# Fitting a nanobody to a Streptomyces proline-rich protein

The starting design is a nanobody that rests all three CDR loops, and a little framework, against a proline-rich protein from Streptomyces. Every structure and change in binding described here is computed, not measured.

Target sequence: MVGSPSLPATPFSLPLPRRPLAPEDRGRRWVRRWYEDELGWATAPGAPVRLVLGDRFDVLDMPLAAGLAALRHLGPASPAAAQGDRMRLPVAVGGAEELPGLLEWLEWGALDLGLVGLGAGTLIDAPLLPGAPLVGGLGPRGAAVWVRPPVPGREVESSLPALSALGGAGDAPDLVRLVTTAATECHRLRLRGTATRRPVRL

Starting nanobody, numbered sequentially along the chain: EVQLVESGGGLVQAGGSLRLSCAASGSTSSILLSRWYRQAPGKQRELVASITVGDTPWYVDSVKGRFTISRDNAENTLYLQMNSLKPEDTAVYYCWDLLGDPDNEYYWGQGTQVTVSS

Folding the sequences together gives this model.
Amino acid sequence: MVGSPSLPATPFSLPLPRRPLAPEDRGRRWVRRWYEDELGWATAPGAPVRLVLGDRFDVLDMPLAAGLAALRHLGPASPAAAQGDRMRLPVAVGGAEELPGLLEWLEWGALDLGLVGLGAGTLIDAPLLPGAPLVGGLGPRGAAVWVRPPVPGREVESSLPALSALGGAGDAPDLVRLVTTAATECHRLRLRGTATRRPVRL
Amino acid sequence: EVQLVESGGGLVQAGGSLRLSCAASGSTSSILLSRWYRQAPGKQRELVASITVGDTPWYVDSVKGRFTISRDNAENTLYLQMNSLKPEDTAVYYCWDLLGDPDNEYYWGQGTQVTVSS
């Protein structure tokens, strides 16, 4: 039995190269295989490892503070990633295209919320897996991380928020509800002005 | 700049418990990911446990069931509860935080010694 995707072990079913790879190269190869084999998500060549959007999933990108606040209103199956001061929520393919119309319909269309749909033609840094070493992620943006990891396996796309014309299957999260929540939290953040108040002293 | 200060290390008999703390100071940003690492003499530093801002923990197999990672966001303090300690847990333990700020900065603590006597 191949090992669990959530464990930090090298899968015994993967062949090792004849000559040793550098540790960073082995880590990136393992990460690529995990995303491609366990989730079915394509990766782009190079370093750092990046995920290809628009084929198996799109992303809603928003300020981190808004995304963290929005998470408590979403179901536990709604995956979430973060990098720097941004939250990235995977959604079903097409969600990036639907976002502007949903915002207009919800009467947010005149406001700059900092809520952006990312789809085909876009890459994001692949979030660090729980037991993964720190591979090449120490640049200005550092590592992306899973705040709430996606459910492993090929069925991950059915767990992503999706537009449902008539309330559909009922198991997948509702994209309209997600966008409503996210836009509200982005607006609340905007109304409070800056999030850069000086920290409380020790 | 963020400073990470570990505490709670010490000498303990096998089977005993320790609770490590790592206080983060100087940050207004969320901490996206916190990790405990350890380094035994003559060995490479290894990941022991992690916890995300979403409160999702992970543990290396050798400590599962014995160690518990947690974070108190109000006090900005990371914890590692270590139960049923074994001599092979002897190491310097380091905390590591990754910030959710535009620079996505990370910081290491200075380390705290844990010694488990047989």

In CDR1, L32 nestles among the target's L64, A82 and V145, while R35 hydrogen-bonds to the backbone at P130 and A132. CDR2 lies against the target's strand residue V147, and CDR3 reaches its loops around G84 and G142. Each mutant is built on the current lead and compared with it.

## S30I+I31V

In CDR1, S30 grazes the target's L64 and L68, and I31 has no steady contact. What happens with isoleucine and valine in their places?

The mutant is a better predicted binder and becomes the current lead. I30 packs against both helical leucines, and binder L32 gains the target's Q83. Since V31 makes no steady contact, the hydrophobic match at 30 is the likelier cause, though neither mutation is tested alone.

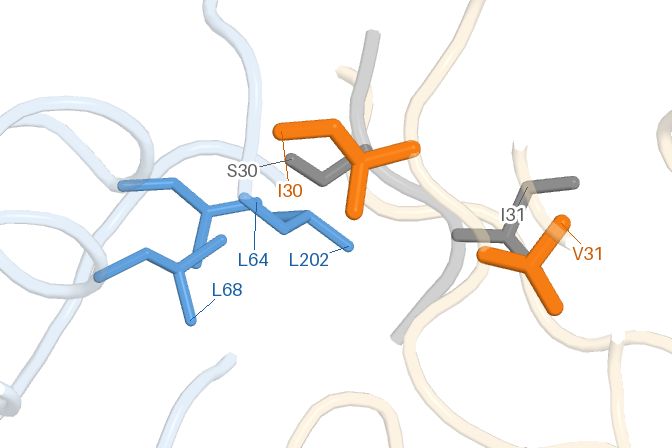
S30I+I31V near target L64, L68 and L202, with old side chains gray, new ones orange and target residues blue. The close-ups each come from a single predicted structure, whose polar contacts are dashed; some don't hold up in repeat predictions, and the text doesn't count them.

## L32F+T56R

L32 sits among the target's L64, A82, Q83 and V145, while T56 in CDR2 meets its P149. How do larger side chains fare?

They underperform badly in silico. No reliable pose emerges, so crowding at either site is only a guess.

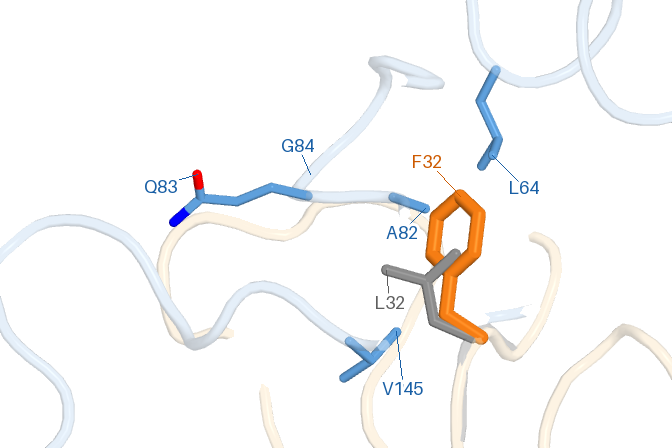
L32F laid onto the earlier pose, near target L64, A82 and V145.

## L32F+L33W

Both CDR1 leucines touch the target's V145. What if both become aromatic?

The pair is predicted to weaken binding greatly. The nanobody cannot be placed with confidence, perhaps because adjacent rings need more room than this surface offers.

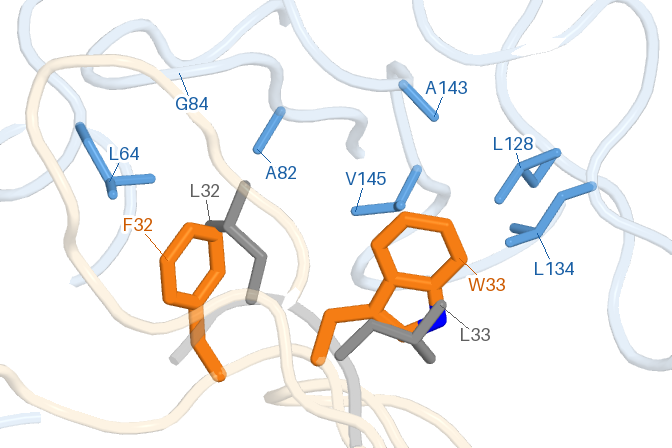
L32F+L33W laid onto the earlier pose, near target L64, L128 and V145.

## L33G+T52I

L33 touches the target's V145, and T52 in CDR2 both packs against its V147 and hydrogen-bonds to that backbone. What do glycine and isoleucine do?

They make a far poorer predicted binder, with no dependable pose. Glycine removes a packing side chain and isoleucine lacks threonine's hydroxyl; either loss could matter.

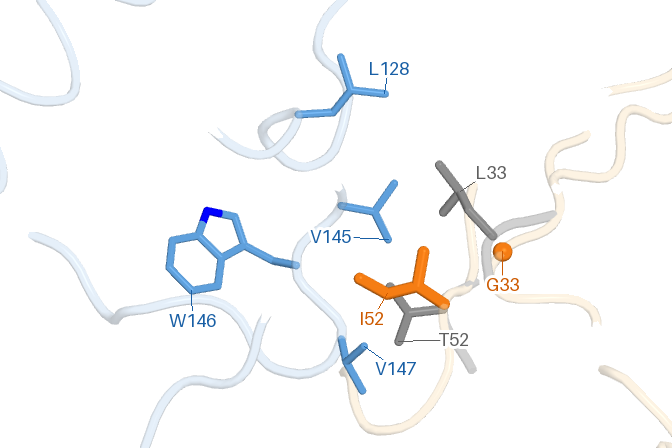
L33G+T52I laid onto the earlier pose, near target V145, W146 and V147.

## W58S+D101T

W58 in CDR2 covers the target's P130 and G131, while D101 in CDR3 shares a backbone hydrogen bond with its D85. What follows from serine and threonine here?

The mutant underperforms in silico. The pose shifts, leaving S58 brushing G131 and T101 brushing G84 and D85. Losing the broad ring and the backbone bond probably outweighs new packing around the target's P140.

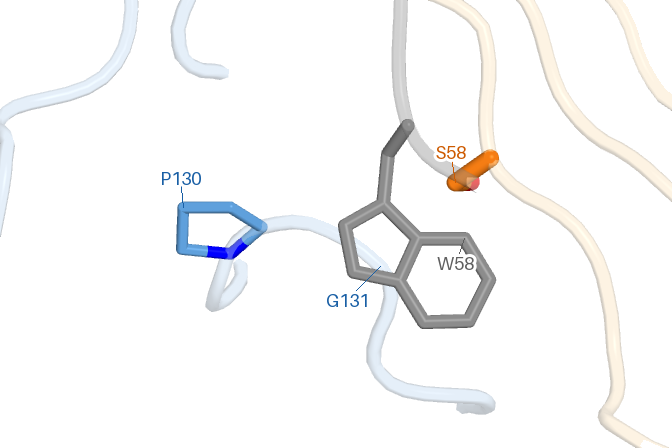
W58S beside target P130 and G131.

## L98F+D101F

In CDR3, L98 lightly contacts the target's A143 and V145, and D101 bonds to its D85 backbone. What do two phenylalanines change?

Predicted binding is about the same, so the current lead stays. F98 packs against the target's L138, G142, A143 and V145, and F101 against G84 and D85. However, the pose shifts and CDR1 loses some packing, which may cancel the gains.

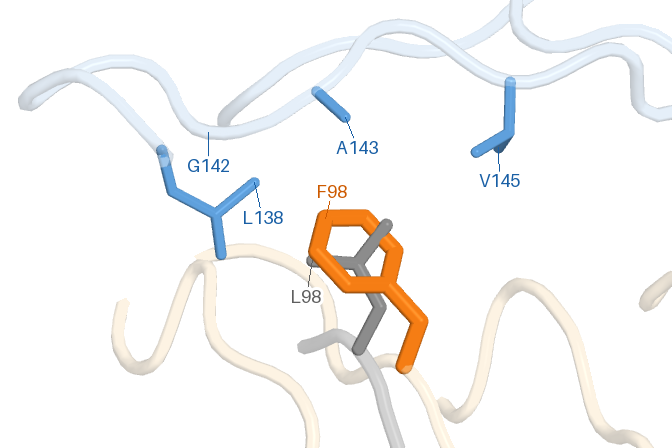
L98F among target L138, G142, A143 and V145.

## P102R+Y106W

CDR3's P102 rests on the target's D85, and Y106 on its L138. How do arginine and tryptophan compare?

They perform about equally in silico and are not kept. In a shifted pose, W106 meets both L138 and G142. R102 only skims the target's D85 and R141, so the added charge apparently finds no firm partner.

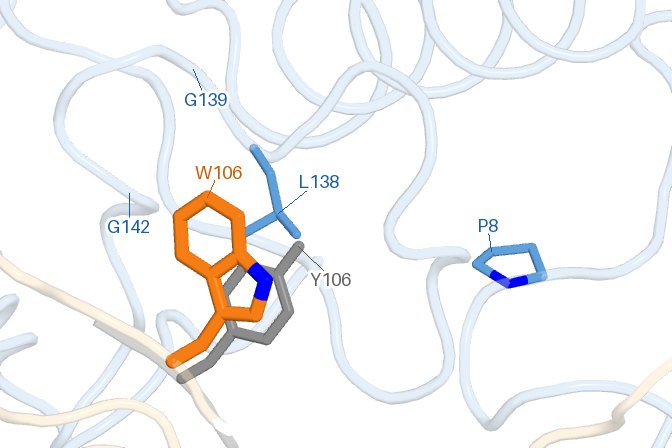
Y106W near target L138, G139 and G142.

## L32H+P102K+D103W+Y106L

L32 occupies the patch around the target's L64. In CDR3, P102 meets its D85, D103 grazes P140 through G142, and Y106 meets L138. What if all four change?

The mutant is a much poorer predicted binder and has no trustworthy pose. Polar histidine may suit the hydrophobic patch badly, but its effect cannot be separated from the others.

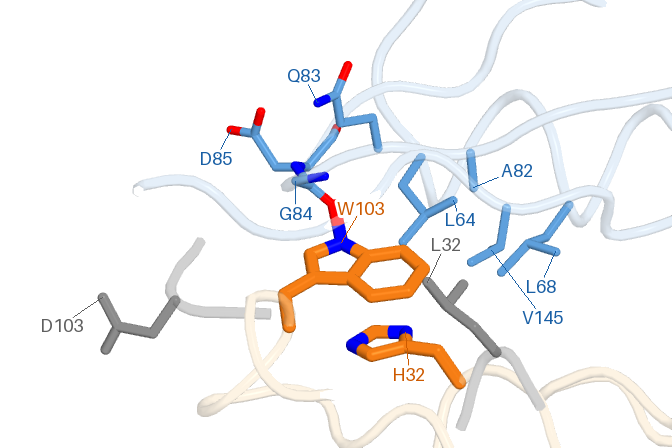
L32H+D103W with target L64, A82, D85 and V145.

## L32N+R35W+P102N+N104V

L32 and P102 supply packing, while R35 and N104 hydrogen-bond to the target's backbone at A132 and G84. How does this combination fare?

It is predicted to weaken binding sharply. Without a reliable pose, contacts offer no explanation, though making 32 polar and removing two hydrogen-bonding side chains are plausible costs.

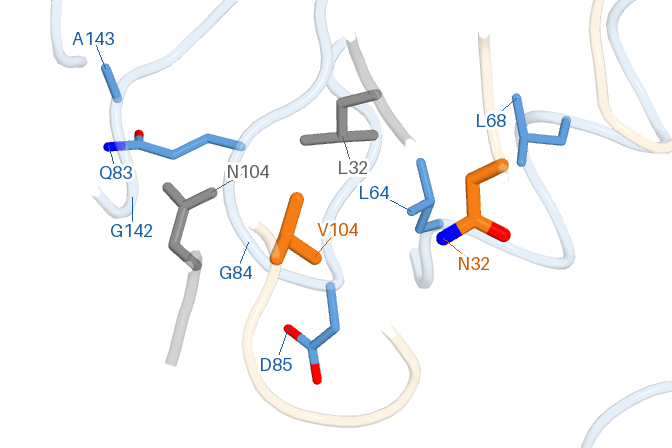
L32N+N104V with target L64, G84 and G142.

## L33F+G100R

L33 touches the target's V145, and G100 in CDR3 just reaches its L64, G84 and D85. What does extra bulk do?

The mutant underperforms severely in silico. F33 adds the target's L128 and P130, and R100 packs against G84 and D85. Yet the pose shifts, taking binder I30 off both leucines and L32 off A82. The lost packing seems worth more than the new.

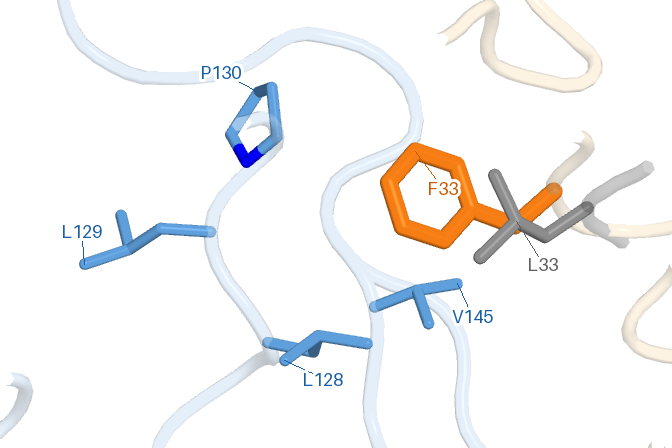
L33F near target L128, P130 and V145.

## T52R+G100A

T52 hydrogen-bonds to the target's V147 backbone, and G100 lies loosely by its G84. What happens with arginine and alanine?

The result is a far poorer predicted binder with an uncertain pose. Long arginine may not fit where compact threonine meets the strand, although alanine could also contribute.

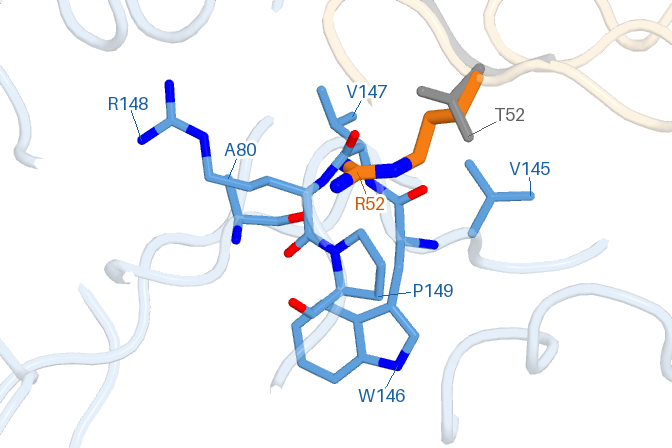
T52R laid onto the earlier pose, near target V145, V147 and R148.

## G54V+D101N

G54 in CDR2 hardly touches the target's V147, and D101 pairs with its D85 backbone. What do valine and asparagine bring?

They are predicted to strengthen binding, and the mutant becomes the current lead. V54 packs against V147, N101 keeps the backbone bond, and binder L98 settles onto the target's V145. Added hydrophobic contact may help, as may removing a negative charge beside D85.

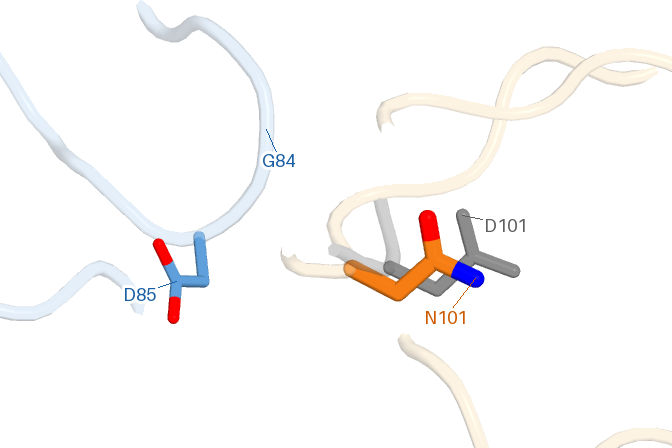
D101N beside target G84 and D85.

## P57K+P102K+N104G+E105D

P57 in CDR2 has no steady contact. P102 meets the target's D85, N104 hydrogen-bonds to its G84, G142 and A143, and E105 grazes its R141. What comes of replacing them together?

The mutant outperforms the current lead in silico and replaces it. The pose shifts, D105 forms a salt bridge with R141, and binder T56 bonds to the target's V147 backbone. G104 keeps only the backbone bond to G142, while the lysines make little or no contact. The salt bridge is a plausible contributor, but is not isolated.

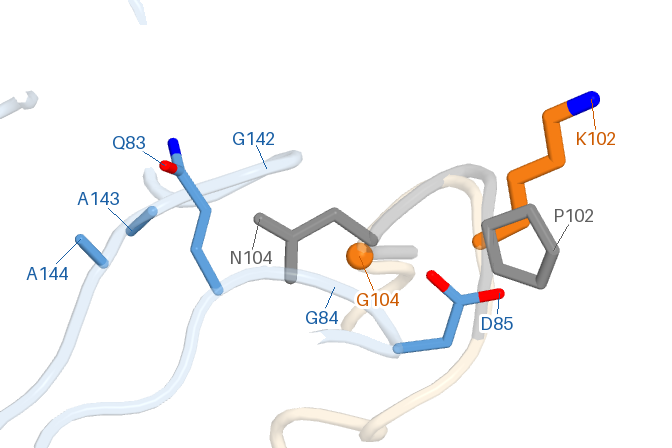
P102K+N104G near target G84, D85 and G142.

## T56I+G100F

T56 now bonds to the target's V147 backbone and touches its P149, while G100 skims its L64, G84 and D85. How do larger hydrophobic residues fare?

They are predicted to weaken binding greatly. I56 packs against the target's R148 and P149 but loses the hydrogen bond. F100 meets its L64 and A65, while binder I30 loses both leucines. As with G100R, bulk at 100 may displace CDR1.

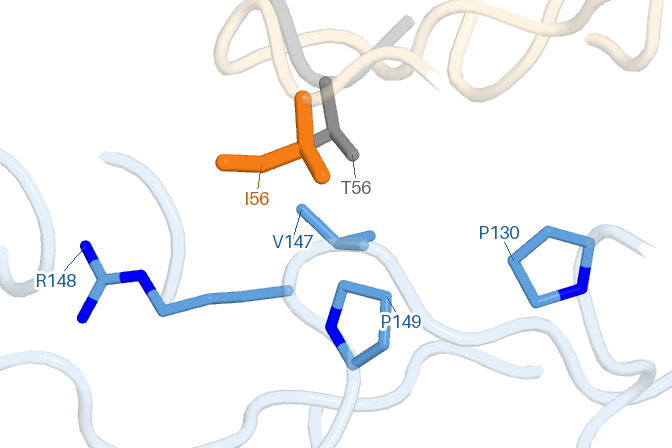
T56I near target V147, R148 and P149.

## L32F+G104F

L32 contacts the target's L64, A82 and V145, and G104 bonds to its G142 backbone. What if both become phenylalanine?

The mutant is a poorer predicted binder. F32 keeps those contacts and adds Q83, so a ring can fit, but the shifted pose costs binder I30 and V53 their helix packing. F104 has no steady contact. Either disturbance could be responsible.

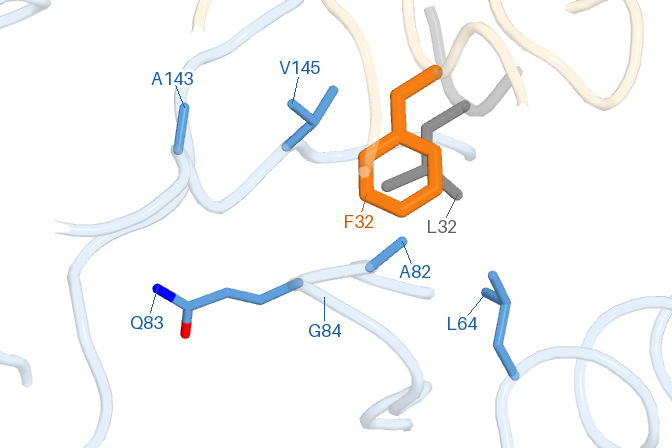
L32F among target L64, A82, Q83 and V145.

## I30P+L33E+T56V+N101S

I30 packs against the target's L64 and L68, L33 brushes its V145, and T56 and N101 bond to its backbone at V147 and D85. What does changing all four do?

The mutant underperforms in silico. P30 only grazes the leucines, V56 loses its hydrogen bond, and binder R35 and S50 lose theirs to the target's P130. E33 and S101 keep their predecessors' contacts, so the cost more likely lies elsewhere.

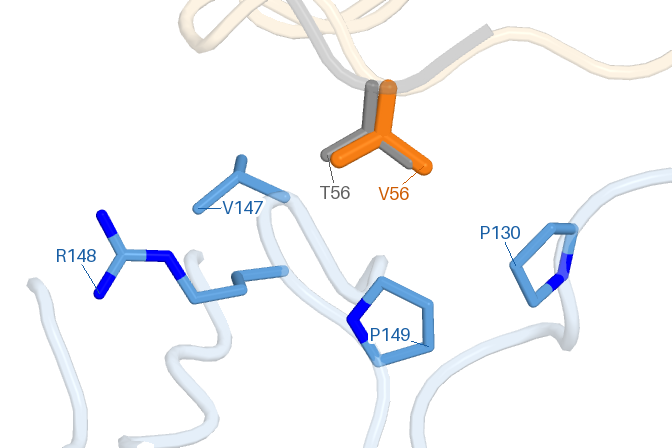
T56V near target P130, V147 and P149.

## The design and its interface

The best design carries S30I+I31V+G54V+P57K+D101N+P102K+N104G+E105D. It is a far better predicted binder than the start, with a confidently modelled interface.

Its sequence: EVQLVESGGGLVQAGGSLRLSCAASGSTSIVLLSRWYRQAPGKQRELVASITVVDTKWYVDSVKGRFTISRDNAENTLYLQMNSLKPEDTAVYYCWDLLGNKDGDYYWGQGTQVTVSS

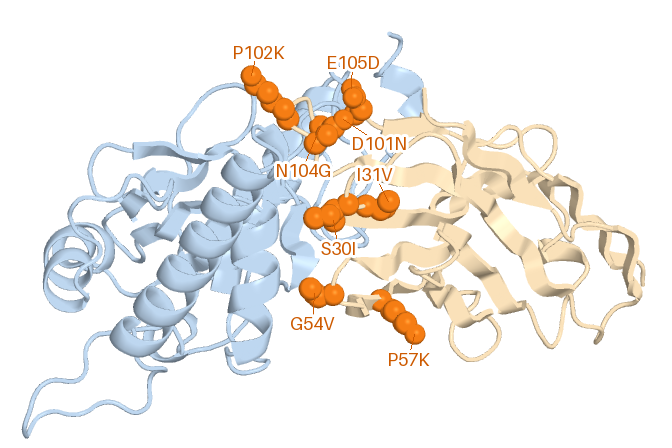
The whole final complex, with the target pale blue, the binder pale orange and mutated side chains as orange spheres.

The predictions favor medium-sized aliphatic side chains on this target's hydrophobic surfaces: binder I30 and L32 around L64, V53 on L68, V54 on V147 and L98 on V145. Broader rings suit the target's loops, as with binder W58 over P130 and G131.

They also favor hydrogen bonds to the target's backbone, from binder R35, S50, T52 and T56 and from the main chain at 101 and 104, along with a short acidic residue at 105 facing the target's R141.

Because mutations always come in groups, advice on single positions is tentative. Still, the predictions argue against aromatic or polar replacements for L32, bulk at 33 or 100, and losing the threonines at 52 and 56. Above all, they disfavor new contacts that cost CDR1 its packing against the target's helix.